Fitting a nanobody to a helical site on a Kaistia DUF982 protein

The helical site on this DUF982 domain-containing protein from Kaistia posed a problem of mixed chemistry. Glutamates and arginines lay beside leucines and a tryptophan, so a binder had to cover greasy surface without stranding charged groups away from water. Every structure and every conclusion about binding here came from computational prediction, not measurement.

Target sequence: MAQRPSISPRMLHHFEPVHVWEGIGKHRAISDVERAAEWLLERWPPAFSDTAAHAAARLACLEAWEDSLPAEYARAAFIVAAREAGILVPEEITGRPGRAGRVVPGR

Starting nanobody: DVQLQESGGGLVQAGGSLRLSCAASGSISSFLMVGWWRQAPGKEREFVARILFAASTRLADSVKGRFTISIDSAENTLALQMNRLKPEDTAVYYCFAADIDNYWGQGTQVTVSS

Here is the predicted structure of the unmutated complex.
Amino acid sequence: MAQRPSISPRMLHHFEPVHVWEGIGKHRAISDVERAAEWLLERWPPAFSDTAAHAAARLACLEAWEDSLPAEYARAAFIVAAREAGILVPEEITGRPGRAGRVVPGR
Amino acid sequence: DVQLQESGGGLVQAGGSLRLSCAASGSISSFLMVGWWRQAPGKEREFVARILFAASTRLADSVKGRFTISIDSAENTLALQMNRLKPEDTAVYYCFAADIDNYWGQGTQVTVSS
């Protein structure tokens, strides 16, 4: 198996922030593939850690890290898993104003 | 499936050092995460150290400054260098790897006598 080059990858795998609940009334912005992988593996609700969406998010993070997938696809998979797990923060709470494609709860 | 095999455990006096190694059947550098957890008798398995994406390391507060985690790409092994060992470090140490699934080694006993 080929070895990956040694790089300083912090800047290579950023994406638009995703907000997740860290506790009651507290949330965290996740804005790169490394942080997303950390949350999936270390901070995930156990009841949702062996689902297809969780596995897909882990795979997307790995592929994005290896530059086989744009980082934005890892973001999308992370959002699906976070929503399933009940930790995705709604846009209304993050204070993001007037974006096209307003989210409607329950739809 | 992925196989993980630990080695390097044993008996050591307090203040001593041990180096644990974990060999993987696949490339150790290709996992999302590789790391070490430990379990003392009657306790839950607890985090020791891990590497994300073969680059970003994190250690438990209780072992910072004493333990070092590394990947040896040439040998395809994950290593845990344990220095200034204390009796409280006595546990079975487990190698861990994650991709879309989680994989655990069988464990290696570390015993630190006072």

Residues are numbered sequentially along each chain, not by an antibody scheme. Each mutant was made from the best design so far, called the parent sequence, and compared with it.

At the start, binder Leu32 and Met33 in the CDR1 loop lay against target Leu41. In CDR2, Phe53 touched target Ala37 and Trp65, while Arg50 and Arg58 faced the target's glutamates. CDR3 hydrogen-bonded to the target's own Arg58.

The first mutant changed serine 30 to proline, leucine 52 to threonine, serine 56 to aspartate and arginine 58 to glutamate. Its predicted binding was far weaker than the parent's, with no reliable docking. Binder Ser56 had hydrogen-bonded to target Glu34, and binder Arg58 had paired with target Glu38. Placing acids opposite acids may have caused repulsion, though no single mutation could be blamed.

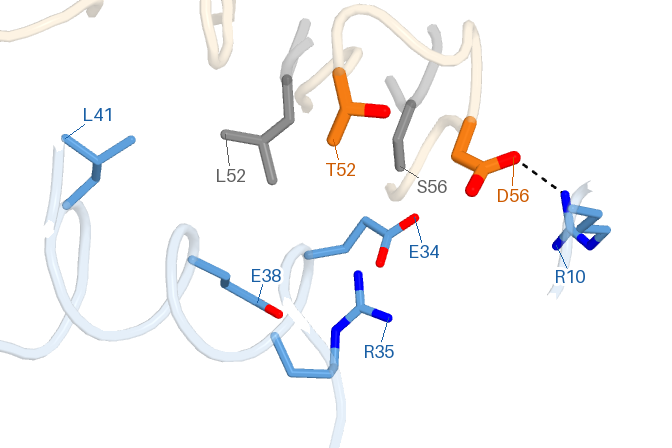
Leucine 52 to threonine and serine 56 to aspartate near target Glu34, Arg35 and Glu38, with old side chains gray, new ones orange and target residues blue. The close-ups each come from a single predicted structure, whose polar contacts are dashed; only those that persist from model to model count as bonds in the text.

Changing serine 27 to lysine did essentially nothing to predicted binding. Neither side chain at this CDR1 position kept in touch with the target, so the added charge apparently had no partner. The parent sequence stayed.

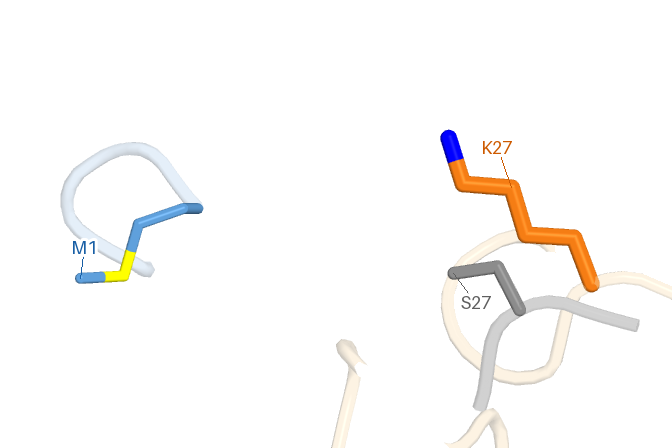
Serine 27 to lysine, shown with target Met1.

With binder arginine 58 changed to asparagine, the nanobody was expected to associate about as readily as its parent, which was retained. The salt bridge to target Glu38 vanished, while binder Leu32 gained contact with target Ala37. Binder Arg50 also paired with Glu38 in the parent, perhaps making the lost bridge dispensable.

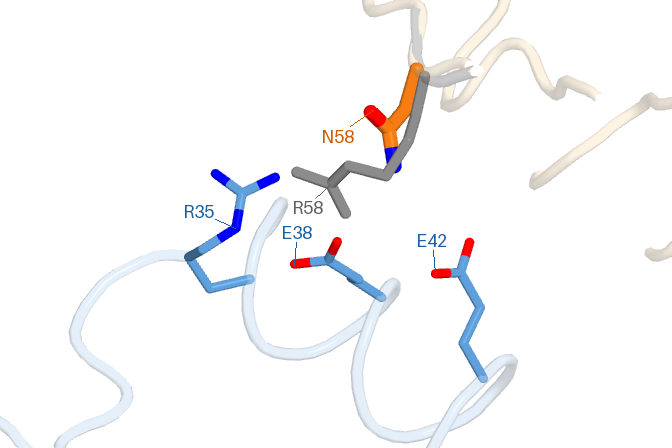
Arginine 58 to asparagine, with target Arg35, Glu38 and Glu42.

Alanine 54 to serine, in CDR2, appeared in the model to enhance binding. The alanine had made no lasting contact, whereas the serine hydrogen-bonded to target Glu34 and nestled against it and Trp65. A small hydroxyl beside a carboxylate probably outweighed the loosening of binder Leu52 from target Glu38. This mutant became the parent sequence, and in it binder Arg58 paired with target Glu42.

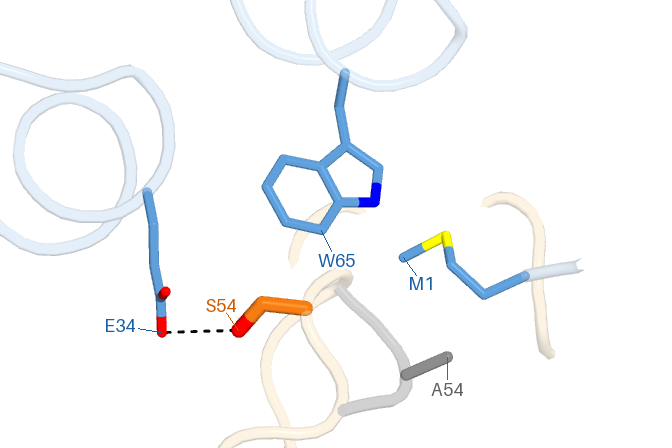
Alanine 54 to serine near target Glu34 and Trp65, with the old binder overlaid on the new pose.

Combining leucine 52 to phenylalanine, phenylalanine 53 to leucine, serine 56 to arginine and arginine 58 to leucine gave a much weaker predicted bond and no credible complex. Binder Phe53 had covered target Val33, Glu34, Ala37, Cys61 and Trp65. Reshaping that contact while removing the bridge to target Glu42 may have been too disruptive, but the individual effects were unresolved.

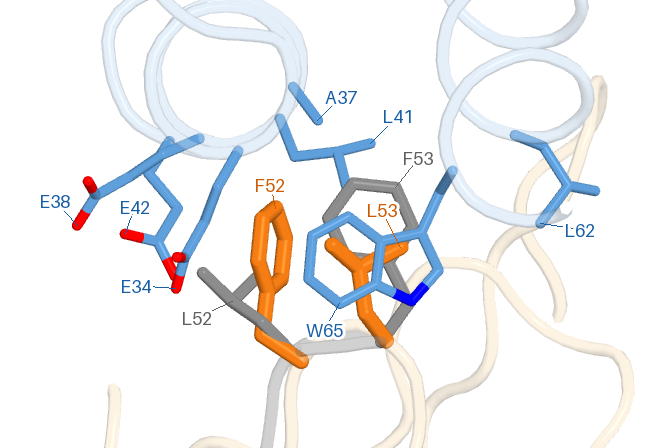
Phenylalanine 53 to leucine and leucine 52 to phenylalanine, with target Ala37, Glu38 and Trp65.

Leucine 32 to threonine, arginine 58 to tyrosine, aspartate 99 to proline and aspartate 101 to serine together sharply reduced predicted binding, leaving the pose uncertain. Binder Leu32 had rested among target Leu41, Arg58, Cys61 and Leu62, a largely greasy spot that a shorter, polar threonine might fill poorly. Proline might also have bent CDR3, where Asp99 and Asp101 had made backbone hydrogen bonds with target Arg58.

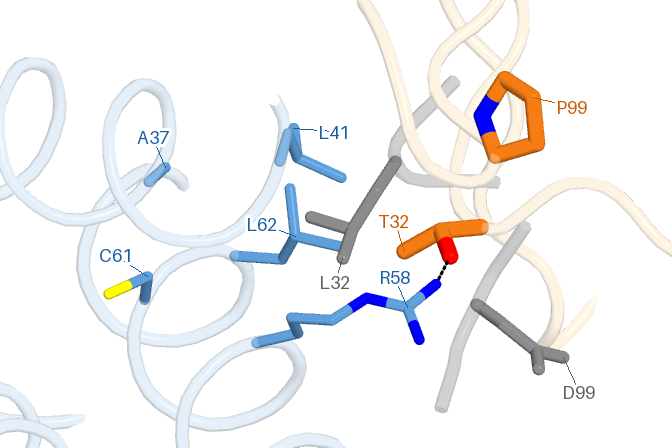
Leucine 32 to threonine and aspartate 99 to proline, with target Leu41, Arg58, Cys61 and Leu62.

The serine 56 to glutamate mutant was predicted to associate less readily than the parent. The serine had only grazed target Glu34. The glutamate formed a salt bridge with target Arg35, and binder Leu52 regained target Glu38, but the new acid also sat close to Glu38. Repulsion in this acidic neighborhood seemed to cost more than the bridge repaid.

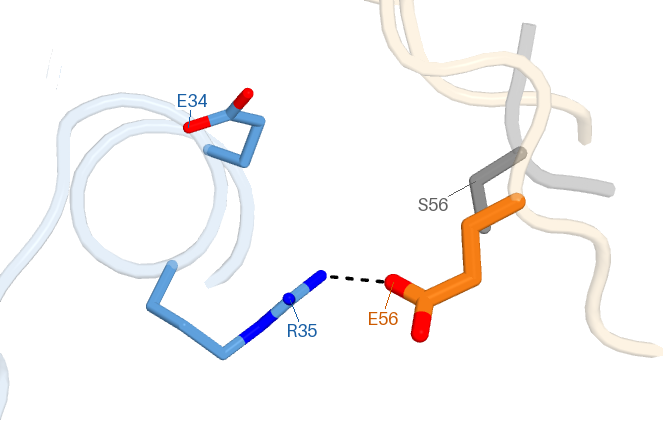
Serine 56 to glutamate, with target Glu34 and Arg35.

Alanine 98 to glutamate, in CDR3, severely impaired modeled binding, and no dependable pose emerged. The alanine had lightly brushed target Leu41 and Arg58. Although a nearby arginine might welcome an acid, there was probably too little room or water beside the leucine for a long, charged side chain.

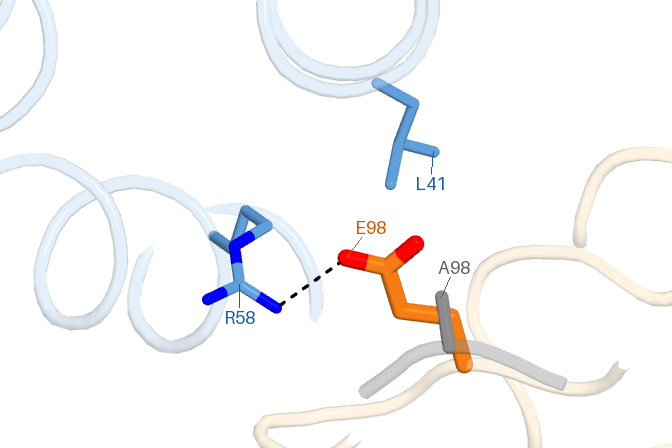
Alanine 98 to glutamate, with target Leu41 and Arg58.

When binder arginine 58 was changed to alanine, the predicted bond was weaker than the parent's. The salt bridge to target Glu42 went, and nothing replaced it. Asparagine had been tolerated here, but in an earlier parent whose arginine paired with target Glu38. Either the Glu42 bridge mattered more or asparagine offered something alanine lacked, and the contacts did not settle which.

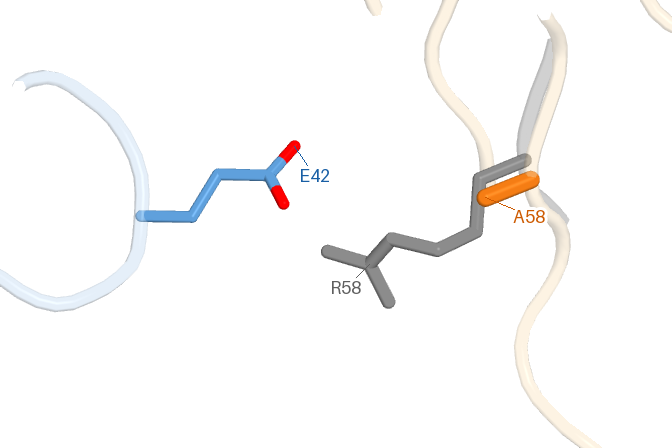
Arginine 58 to alanine, with target Glu42.

Methionine 33 to isoleucine, phenylalanine 53 to valine, serine 54 to threonine and arginine 58 to asparagine jointly cut predicted binding steeply, with no convincing placement on the target. Binder Met33 had leaned on target Leu41, and Phe53 and Ser54 on Glu34 and Trp65. Their replacements all branched near the backbone, which may have hindered close packing, and the bridge to target Glu42 was given up too.

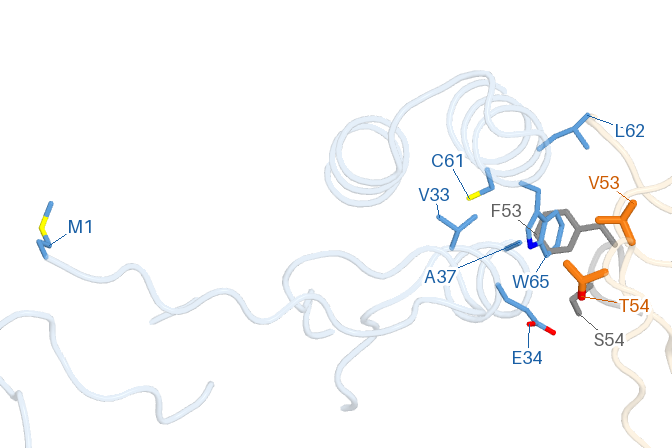
Phenylalanine 53 to valine and serine 54 to threonine, with target Glu34, Ala37 and Trp65.

A mutant carrying serine 30 to glycine, leucine 52 to valine, phenylalanine 53 to leucine and serine 54 to glutamate was expected to associate far less readily, and it found no settled pose. Binder Ser30 and Leu52 had made only glancing contacts. One plausible culprit was the glutamate, which put a negative charge where Ser54 had hydrogen-bonded to target Glu34, though reduced packing at 53 could have contributed.

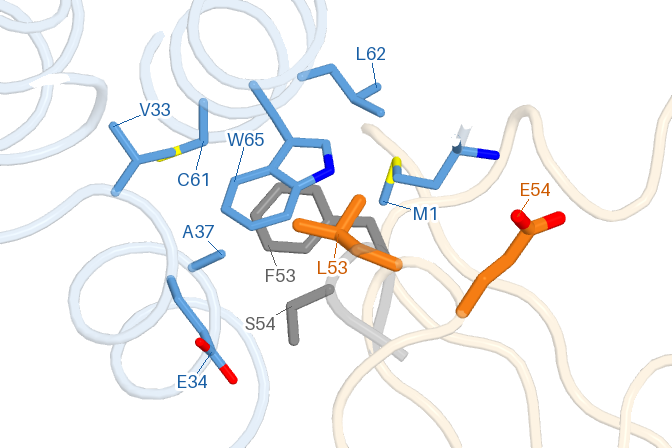
Phenylalanine 53 to leucine and serine 54 to glutamate near target Glu34 and Trp65, with the mutant overlaid on the parent's pose.

Serine 56 to arginine, isoleucine 100 to valine, aspartate 101 to arginine and asparagine 102 to aspartate were modeled together and appeared to enhance binding. Binder Arg56 formed salt bridges with target Glu34 and Glu38, despite the nearby positive charge of target Arg35. Binder Asp102 turned a hydrogen bond with target Arg58 into a salt bridge. Val100 kept the contact with target Leu59, Arg101 kept the backbone bond to target Arg58, and Leu52 again met target Glu38. Better charge matching was a likely explanation, but no mutation was isolated, and Arg56 had earlier belonged to a mutant that fared badly. All four passed into the new parent sequence.

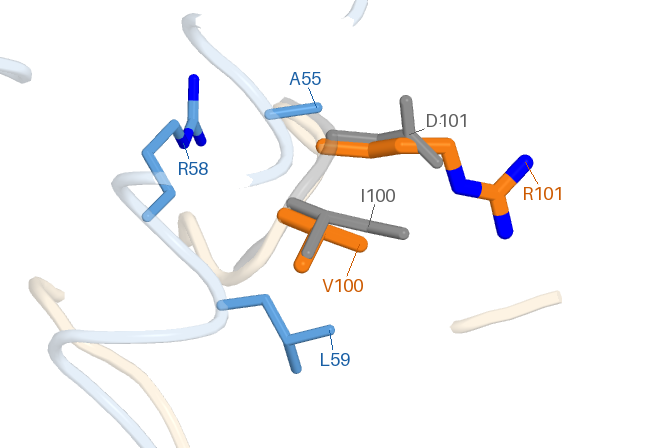
Isoleucine 100 to valine and aspartate 101 to arginine, with target Ala55, Arg58 and Leu59.

With serine 30 to asparagine, leucine 52 to phenylalanine, serine 54 to valine and arginine 56 to serine, the predicted bond was far weaker and the docking unreliable. These mutations removed the hydroxyl and the positive charge that had engaged target Glu34. They also put a bulky ring where binder Leu52 had fitted against target Glu34 and Glu38. Any of these could have mattered.

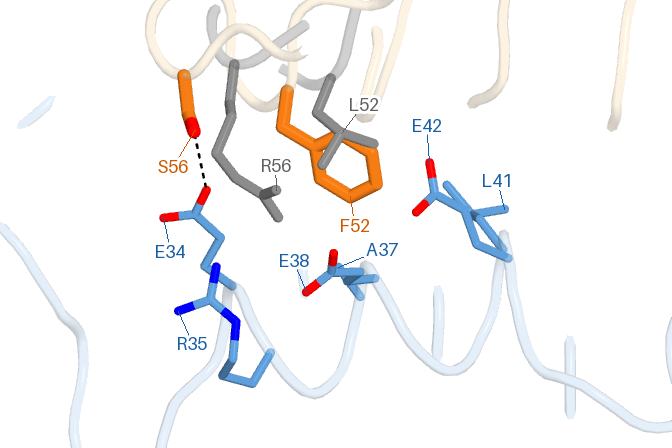
Leucine 52 to phenylalanine and arginine 56 to serine, with target Glu34, Arg35 and Glu38.

Serine 30 to glycine with phenylalanine 53 to methionine improved predicted binding. Glycine, like serine, scarcely reached target Leu62. Methionine gave up target Val33 but kept Glu34, Ala37 and Trp65. Binder Ser54 traded packing against target Glu34 for a backbone hydrogen bond to it, Ala98 settled onto target Leu41, and Arg50 lost packing against target Glu42 while keeping its salt bridge. The flexible replacements may have let the loops seat better, though the credit could not be divided. Both joined the parent sequence.

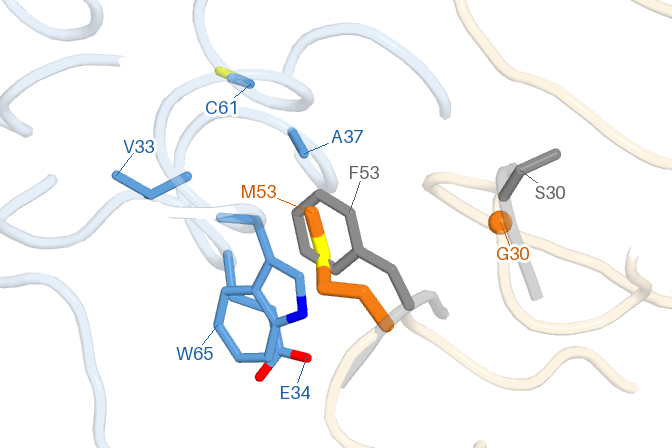
Phenylalanine 53 to methionine and serine 30 to glycine, with target Glu34, Ala37 and Trp65.

The mutant with arginine 50 to lysine and leucine 52 to glycine was expected to associate less readily. Binder Arg50 had bridged target Glu38 and Glu42, but lysine, with its smaller charged group, held only Glu42. Glycine abandoned the leucine's packing on target Glu34 and Glu38. Binder Met53 gained a backbone bond to Glu34 but left target Ala37, and binder Arg58 lost its bridge, suggesting a general loosening of CDR2.

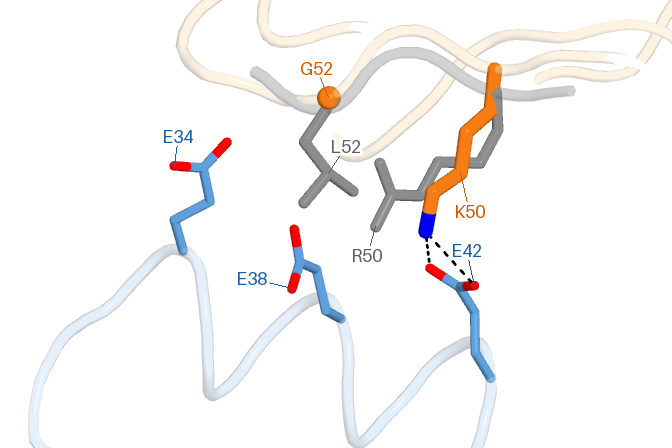
Arginine 50 to lysine and leucine 52 to glycine, with target Glu34, Glu38 and Glu42.

Leucine 52 to histidine with arginine 58 to serine greatly impaired modeled binding. Histidine touched target Glu38 but no longer Glu34, and serine lost the bridge to Glu42. Binder Arg50 also lost its bridge to target Glu38, Met33 left Glu42, and Met53 left Ala37. A new backbone bond from Met53 to target Trp65 and closer packing of Arg50 on Glu42 apparently did not compensate.

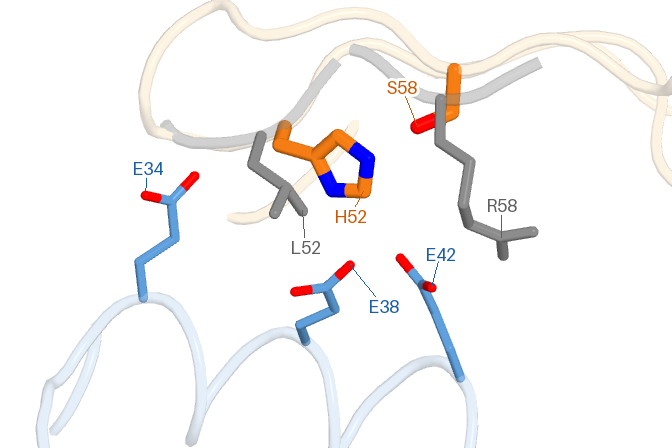
Leucine 52 to histidine and arginine 58 to serine, with target Glu34, Glu38 and Glu42.

The best design overall carried serine 30 to glycine, phenylalanine 53 to methionine, alanine 54 to serine, serine 56 to arginine, isoleucine 100 to valine, aspartate 101 to arginine and asparagine 102 to aspartate. It was predicted to bind far better than the starting nanobody, with a confidently modeled interface.

Final nanobody: DVQLQESGGGLVQAGGSLRLSCAASGSISGFLMVGWWRQAPGKEREFVARILMSARTRLADSVKGRFTISIDSAENTLALQMNRLKPEDTAVYYCFAADVRDYWGQGTQVTVSS

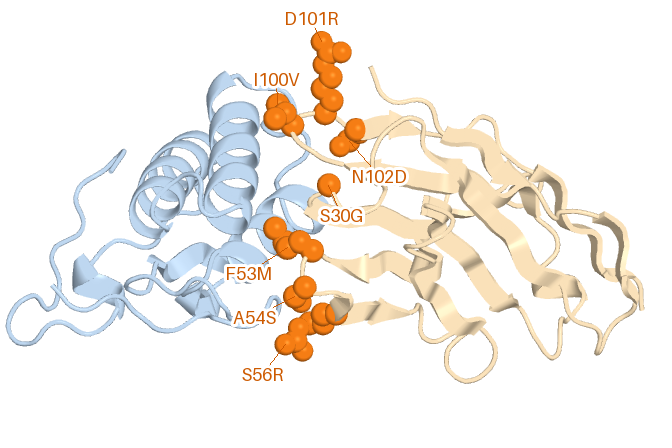
The whole final complex, with the target pale blue, the binder pale orange and side chains that differ from the start as orange spheres.

The predictions favored a binder that met target Glu34, Glu38 and Glu42 with arginines at binder positions 50, 56 and 58 and a small hydroxyl at 54. They favored nonpolar side chains alongside these: Leu32, Met33 and a small Ala98 against target Leu41, Leu52 against Glu34 and Glu38, Met53 against Ala37 and Trp65, and Val100 against Ala55 and Leu59. Target Arg58 was best served by backbone hydrogen bonds from CDR3 and an acid at binder position 102.

The clearest things to avoid were glutamate at binder position 56 or 98 and alanine at 58, each unfavorable on its own. Replacing Leu52, or putting leucine or valine at 53, also went with weaker predicted binding, but only alongside other mutations, so those warnings were less certain.